Engineer: The binder covers a mostly hydrophobic helical face and neighbouring loops on a Flavobacteriaceae response regulator.

Target: MTDKILVIDDDPIIRKLTQRLLKIAEFSDESQVFTNGFDALVYLKQEHHSDVRFVIFLDINMPKMNGWEFLEQLEKENFDYNMSIFLITSSVDQNDHFRAKVNTAVRDIITKPFTLKKLKSLKSII

Starting binder: MSKKVKKIAKKMYNLFEDTIDVFDEIDKLGPFTEESIELAFKLYEIYFEYKDLTKKGNLKGLKKLFKKLKKLYKDVVKAYKKRAQ

A model of the two together, with the target as the first chain:
Amino acid sequence: MTDKILVIDDDPIIRKLTQRLLKIAEFSDESQVFTNGFDALVYLKQEHHSDVRFVIFLDINMPKMNGWEFLEQLEKENFDYNMSIFLITSSVDQNDHFRAKVNTAVRDIITKPFTLKKLKSLKSII
Amino acid sequence: MSKKVKKIAKKMYNLFEDTIDVFDEIDKLGPFTEESIELAFKLYEIYFEYKDLTKKGNLKGLKKLFKKLKKLYKDVVKAYKKRAQ
């Protein structure tokens, strides 16, 4: 089983900071970064293999193909990949949290900025 | 967004990049220390506050935050120098 870690966020500073925090939390020494959901979907199709698990940190608030639209595209294309998706939001909006809880592909929704303790806790629910 | 807000936001963005560059150099020196972890999370928190203040065009808030960022940058450089000895 090989874990492939994806960070999908349109902000270049956030991508760099998130990669560092993931290393600190011992998620992975290396992660793949994407500025948009379209490029991430191409990567998923290319790297999919029965021995691969994708762990995806997905920003909800992207300007093109936001995190919700990315999830809809996964469902529409009937992707049956081994995936654990963590939604990342800057919002405490109850609608976003409820929407995440009813989506079976989403493991958790996390409010930015997240703490080291929170990141480490996510490892148990991949 | 006012011209003054755009100018300070650009200066702060560059300092975020510079601070990340120093962290990259720290990482080459060995495993993460408690100090470098704390500083990394402080930078992360400051960046989110920066985004919020910039979106609001809050010049006074950005000036106050810029002082905090400058101090953090100095602390990160000091951490690098201490480890590079």

Analyst: Structures and outcomes here are computed, not measured. Each step makes substitutions in the parent, the best binder so far.

Engineer: My colleague thinks Y13R/F23L binds more poorly than the parent. True?

Analyst: No, predicted binding is comparable, so the parent stays. In helix 1, R13 keeps tyrosine's contact with target I13 and adds a salt bridge to D11. L23 still meets target R20, adding a backbone hydrogen bond. Binder K51 approaches target K112, and repulsion may offset the gains.

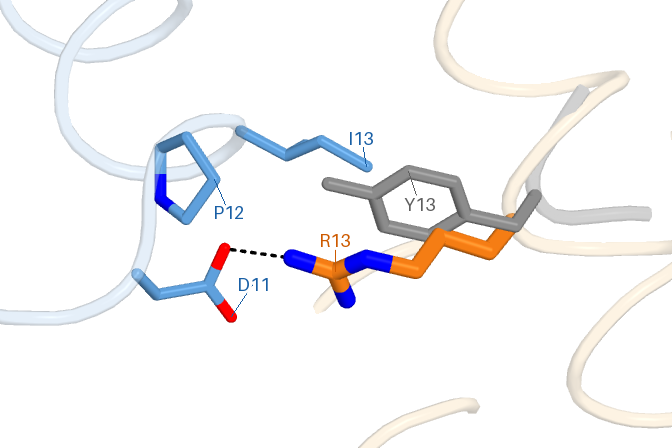
Y13R beside target D11, P12 and I13, with old side chains gray, new ones orange and target residues blue. Dashes in these pictures mark polar contacts in a single prediction; the description keeps to bonds found in a majority of the models.

Engineer: Your call on F32W/F41Y: keep, cut or indifferent?

Analyst: Cut; predicted binding worsens. In the loop, W32 trades target K23 for R20. In helix 2, Y41 keeps its neighbours and hydrogen-bonds to target L116's backbone, but binder F23, L43 and E45 lose contacts. The larger side chains may disturb the fit.

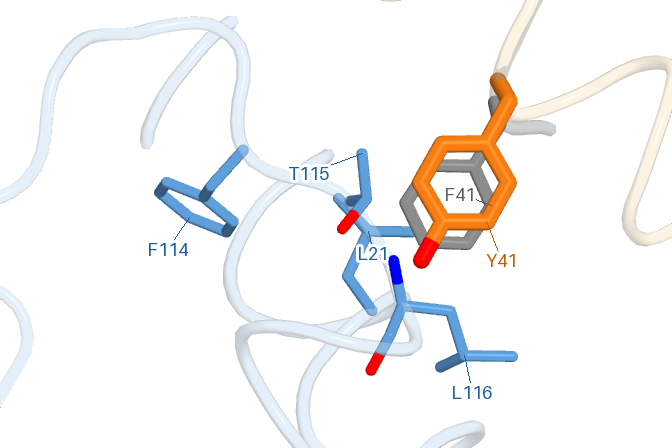
F41Y with target L21, F114, T115 and L116.

Engineer: Would Y47W/K51F bind any differently?

Analyst: Yes, far more weakly in the prediction, with no reliable placement. In the parent's helix 2, Y47 lies against target I13, I14 and L17 and hydrogen-bonds to D11, which K51 also salt-bridges. Replacing both partners of that aspartate is plausibly costly.

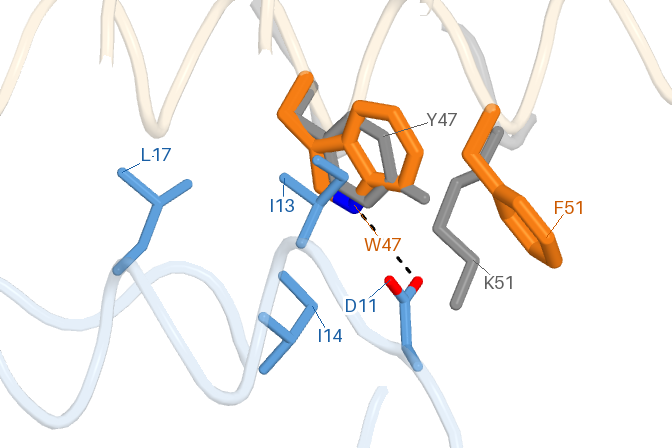
Y47W/K51F near target D11, I13, I14 and L17.

Engineer: Is Y44K/Y47F weaker, as my colleague suspects?

Analyst: Yes, it is predicted to be far weaker, and its position is uncertain. Helix 2's Y44 covers target L17, L21, P113 and F114, greasy surroundings for a charged lysine. F47 lacks the hydroxyl for target D11. Either could be responsible.

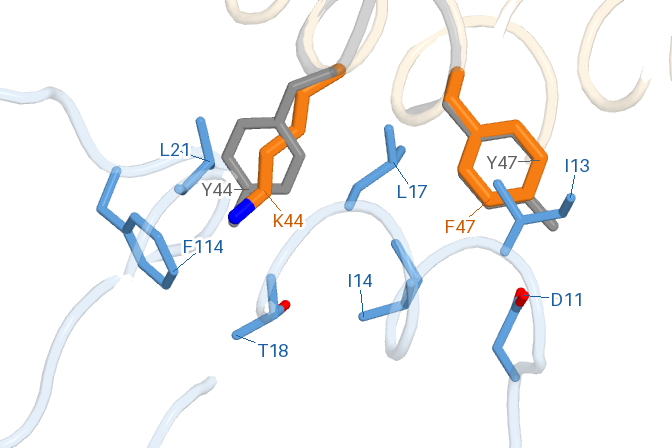
Y44K/Y47F laid onto the parent's pose, near target D11, I13, I14, L17, L21 and F114.

Engineer: Keep or cut F41Y/Y47M?

Analyst: Cut; modelled binding falls sharply. Y41 again reaches target L116's backbone. M47 retains target I13 and I14 but loses D11 and L17, suggesting that a flexible thioether replaces tyrosine's ring and hydroxyl poorly.

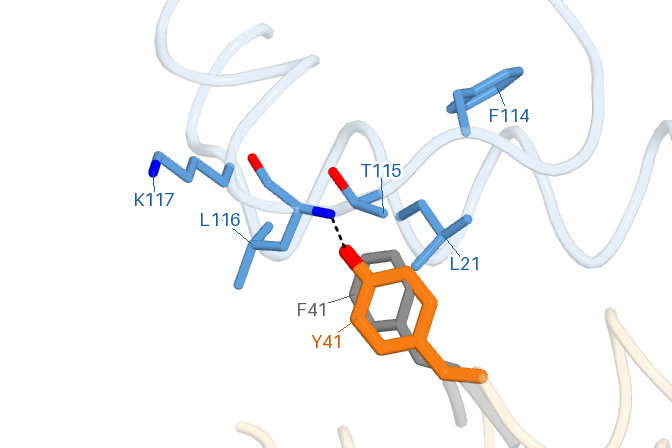
F41Y beside target L21, F114, T115, L116 and K117.

Engineer: Does F23P/Y47R change binding?

Analyst: Yes, it is expected to weaken. R47 salt-bridges target D11 but gives up L17. P23 still meets target R20, though binder D24 loses its bridge there, and proline may strain helix 1.

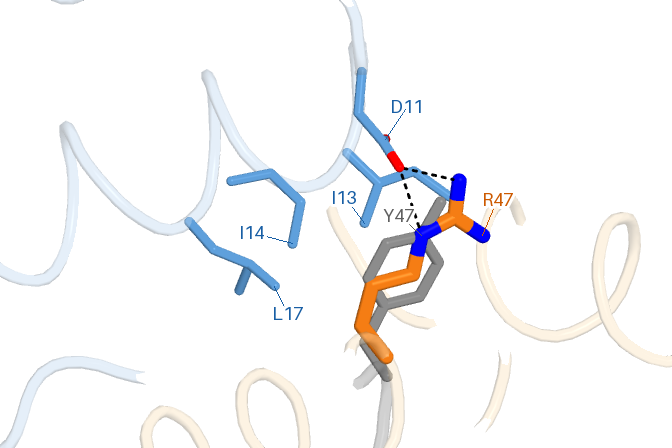
Y47R with target D11, I13, I14 and L17.

Engineer: My colleague expects poorer binding from F16H/I20K. Do you?

Analyst: Yes, far poorer by prediction. In helix 1, position 16 only grazes the target with either side chain. I20 rests against target I13, K16 and L17, whereas K20 keeps only K16, probably exchanging hydrophobic burial for an unfavourable like charge.

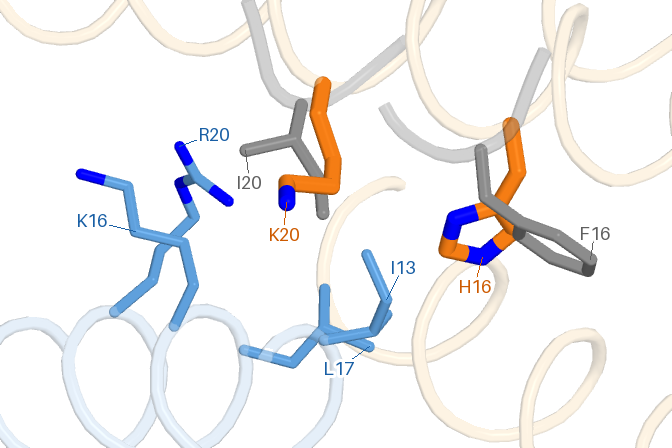
F16H/I20K near target I13, K16, L17 and R20.

Engineer: What is your call on F23L/A40N?

Analyst: Keep; predicted binding improves, making this the parent. Helix 2's A40 hardly reaches target R20 and I24, while N40 hydrogen-bonds to the former and nestles against the latter. L23 again adds its backbone hydrogen bond to R20. Both plausibly help secure that arginine.

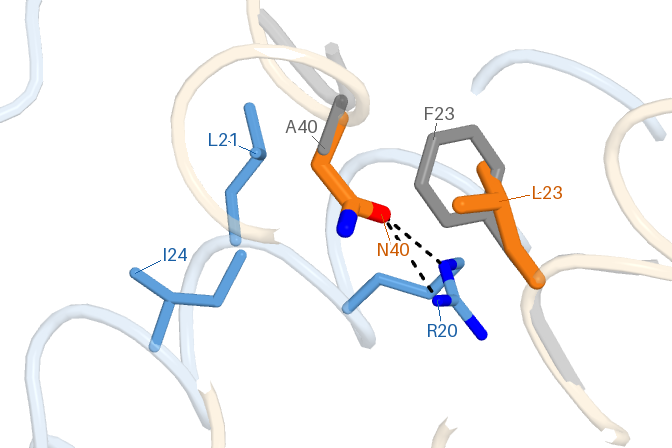
F23L/A40N with target R20, L21 and I24.

Engineer: Would D24E/E45M differ from that parent?

Analyst: Essentially no, as modelled, so the parent stands. The longer E24 loses helix 1's aspartate bridge to target R20, and helix 2's M45 touches target P113 as glutamate did. Other binder partners of R20 may cushion the loss.

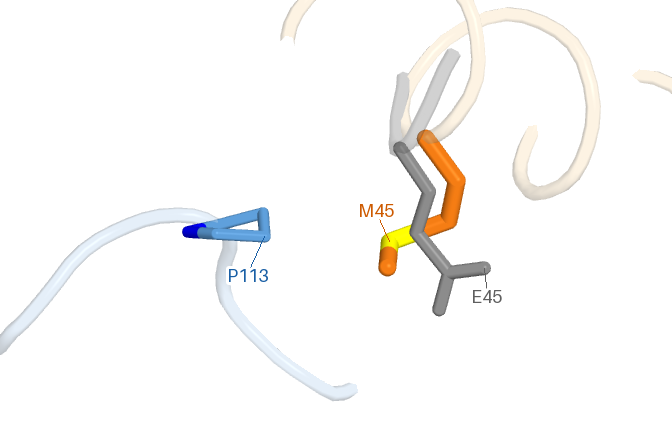
E45M beside target P113.

Engineer: Is my colleague right that D27P/F32L binds more poorly?

Analyst: Yes, according to the prediction. P27 forfeits a salt bridge to target R20 and may distort helix 1. The smaller L32 keeps target I24 but loses K23, and binder Y47 slips off target L17.

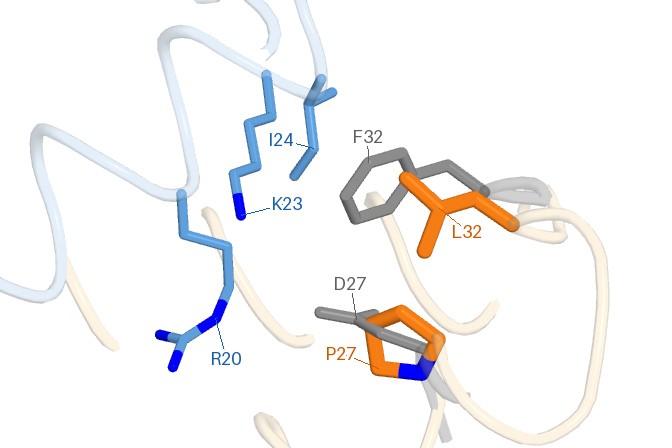
D27P/F32L near target R20, K23 and I24.

Engineer: Y44A/F48I: keep, cut or indifferent?

Analyst: Keep; computed binding improves, and this becomes the parent. A44 merely brushes the patch tyrosine covered, while helix 2's I48 retains target K112 and P113. Binder F41 gains target F114 and L119, so removing bulk may let its ring settle deeper.

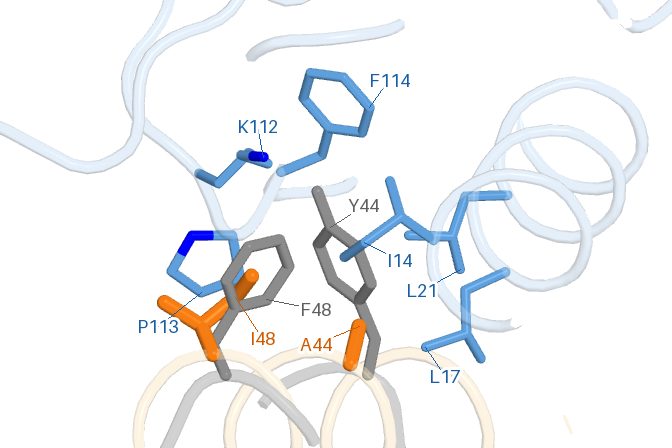
Y44A/F48I with target I14, L17, L21, K112, P113 and F114.

Engineer: Would Y13R/F41I bind differently?

Analyst: Yes, more weakly, the prediction says. R13 again bridges to target D11. But where F41 fills a pocket of target L21, I24, F114, T115, L116 and L119, I41 only skims L21 and L116, probably leaving it underfilled.

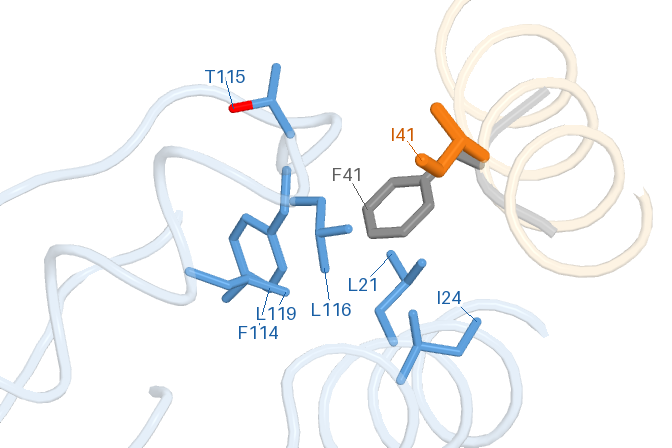
F41I among target L21, I24, F114, T115, L116 and L119.

Engineer: My colleague thinks F32I/F41L is weaker than the parent. Is it?

Analyst: Yes, weaker binding is predicted. I32 loses target K23, and L41 makes only glancing contact with target L21, F114 and L116. Branched aliphatic side chains seem to lack the rings' reach.

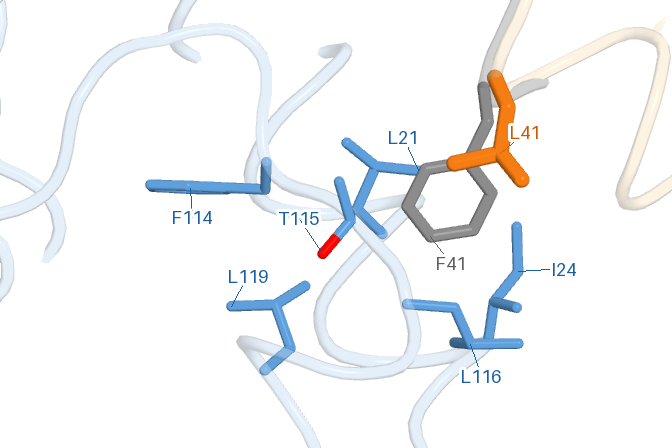
F41L among target L21, I24, F114, T115, L116 and L119.

Engineer: Your verdict on D24W/F41V?

Analyst: Cut; expected binding drops steeply. W24 cannot salt-bridge target R20, and binder L23 loses its packing there. Little V41 retains only target L116, presumably leaving the pocket largely empty.

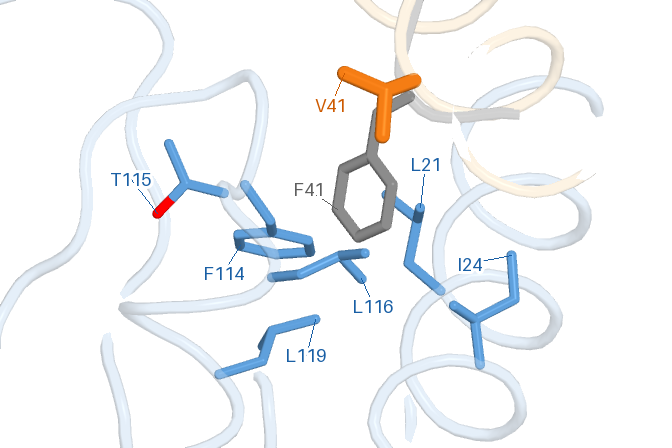
F41V among target L21, I24, F114, T115, L116 and L119.

Engineer: Does E17S/I37V make a difference?

Analyst: Essentially none is predicted, so the parent remains. Helix 1's position 17 scarcely touches target I13 either way, and helix 2's V37 preserves isoleucine's contact with target I24 despite being smaller.

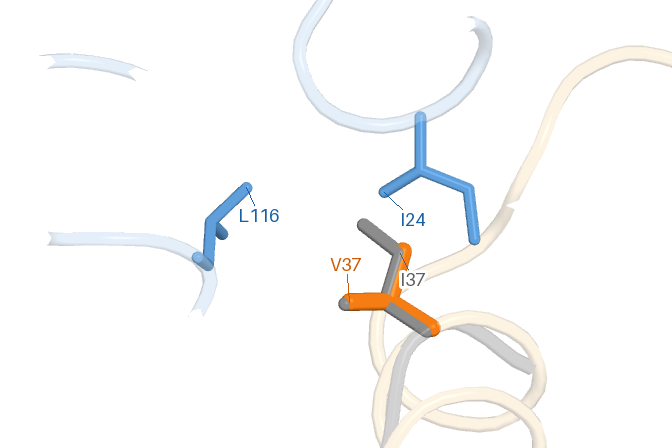
I37V near target I24 and L116.

Engineer: Does L23E/F41W bind more poorly, as my colleague believes?

Analyst: Yes, far more poorly in the model. E23 gains a salt bridge to target R20, but W41 keeps only target T115, and binder I20, N40 and E45 lose contacts. Tryptophan may be too large for the pocket.

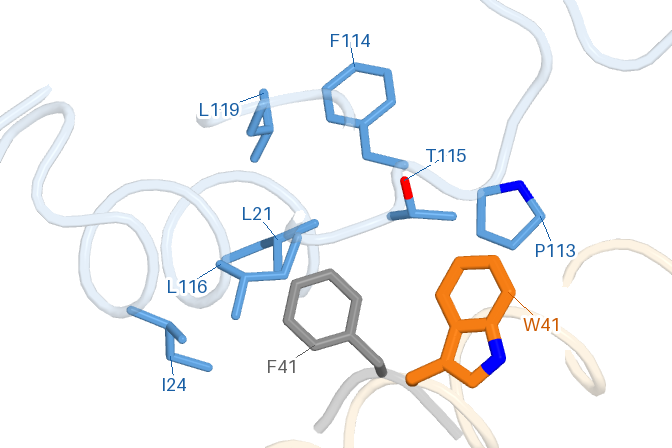
F41W near target L21, I24, P113, F114, T115, L116 and L119.

Engineer: Which design comes out best?

Analyst: The one carrying F23L/A40N/Y44A/F48I, predicted to bind far better than the start, with a confidently modelled interface.

Final binder: MSKKVKKIAKKMYNLFEDTIDVLDEIDKLGPFTEESIELNFKLAEIYIEYKDLTKKGNLKGLKKLFKKLKKLYKDVVKAYKKRAQ

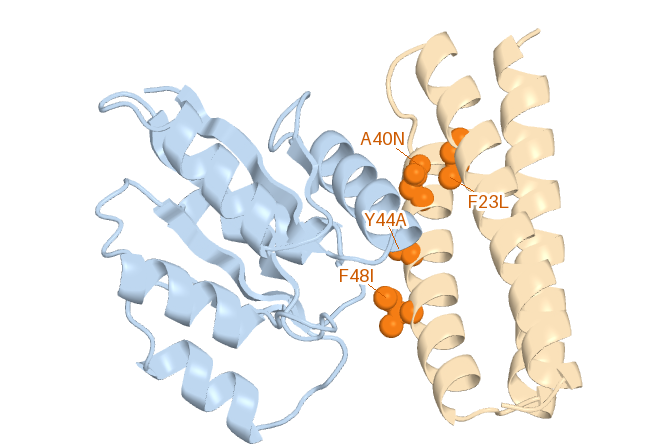
The final complex, with the target pale blue, the binder pale orange and side chains differing from the start as orange spheres.

Engineer: What does this target want from a binder?

Analyst: Substitutions came in pairs, so individual roles are inferred. The predictions favor phenylalanine at binder 41, filling the pocket around target L21, F114 and L116, with small A44 and aliphatic I48 along the same helix. They favor tyrosine at 47, covering target I13, I14 and L17 and joining K51 at target D11. Binder I20 supplies hydrophobic cover for target L17, and F32 spans target K23 and I24. Target R20 suits a mix of packing and polar partners: binder L23, N40, D24 and D27.

Binder positions 17, 24, 37 and 45 appear to tolerate some change. The predictions argue against resizing F41, replacing Y47 or F32, putting lysine at 20 or 44, placing proline in helix 1, and giving up hydrophobic fit for an extra polar bond.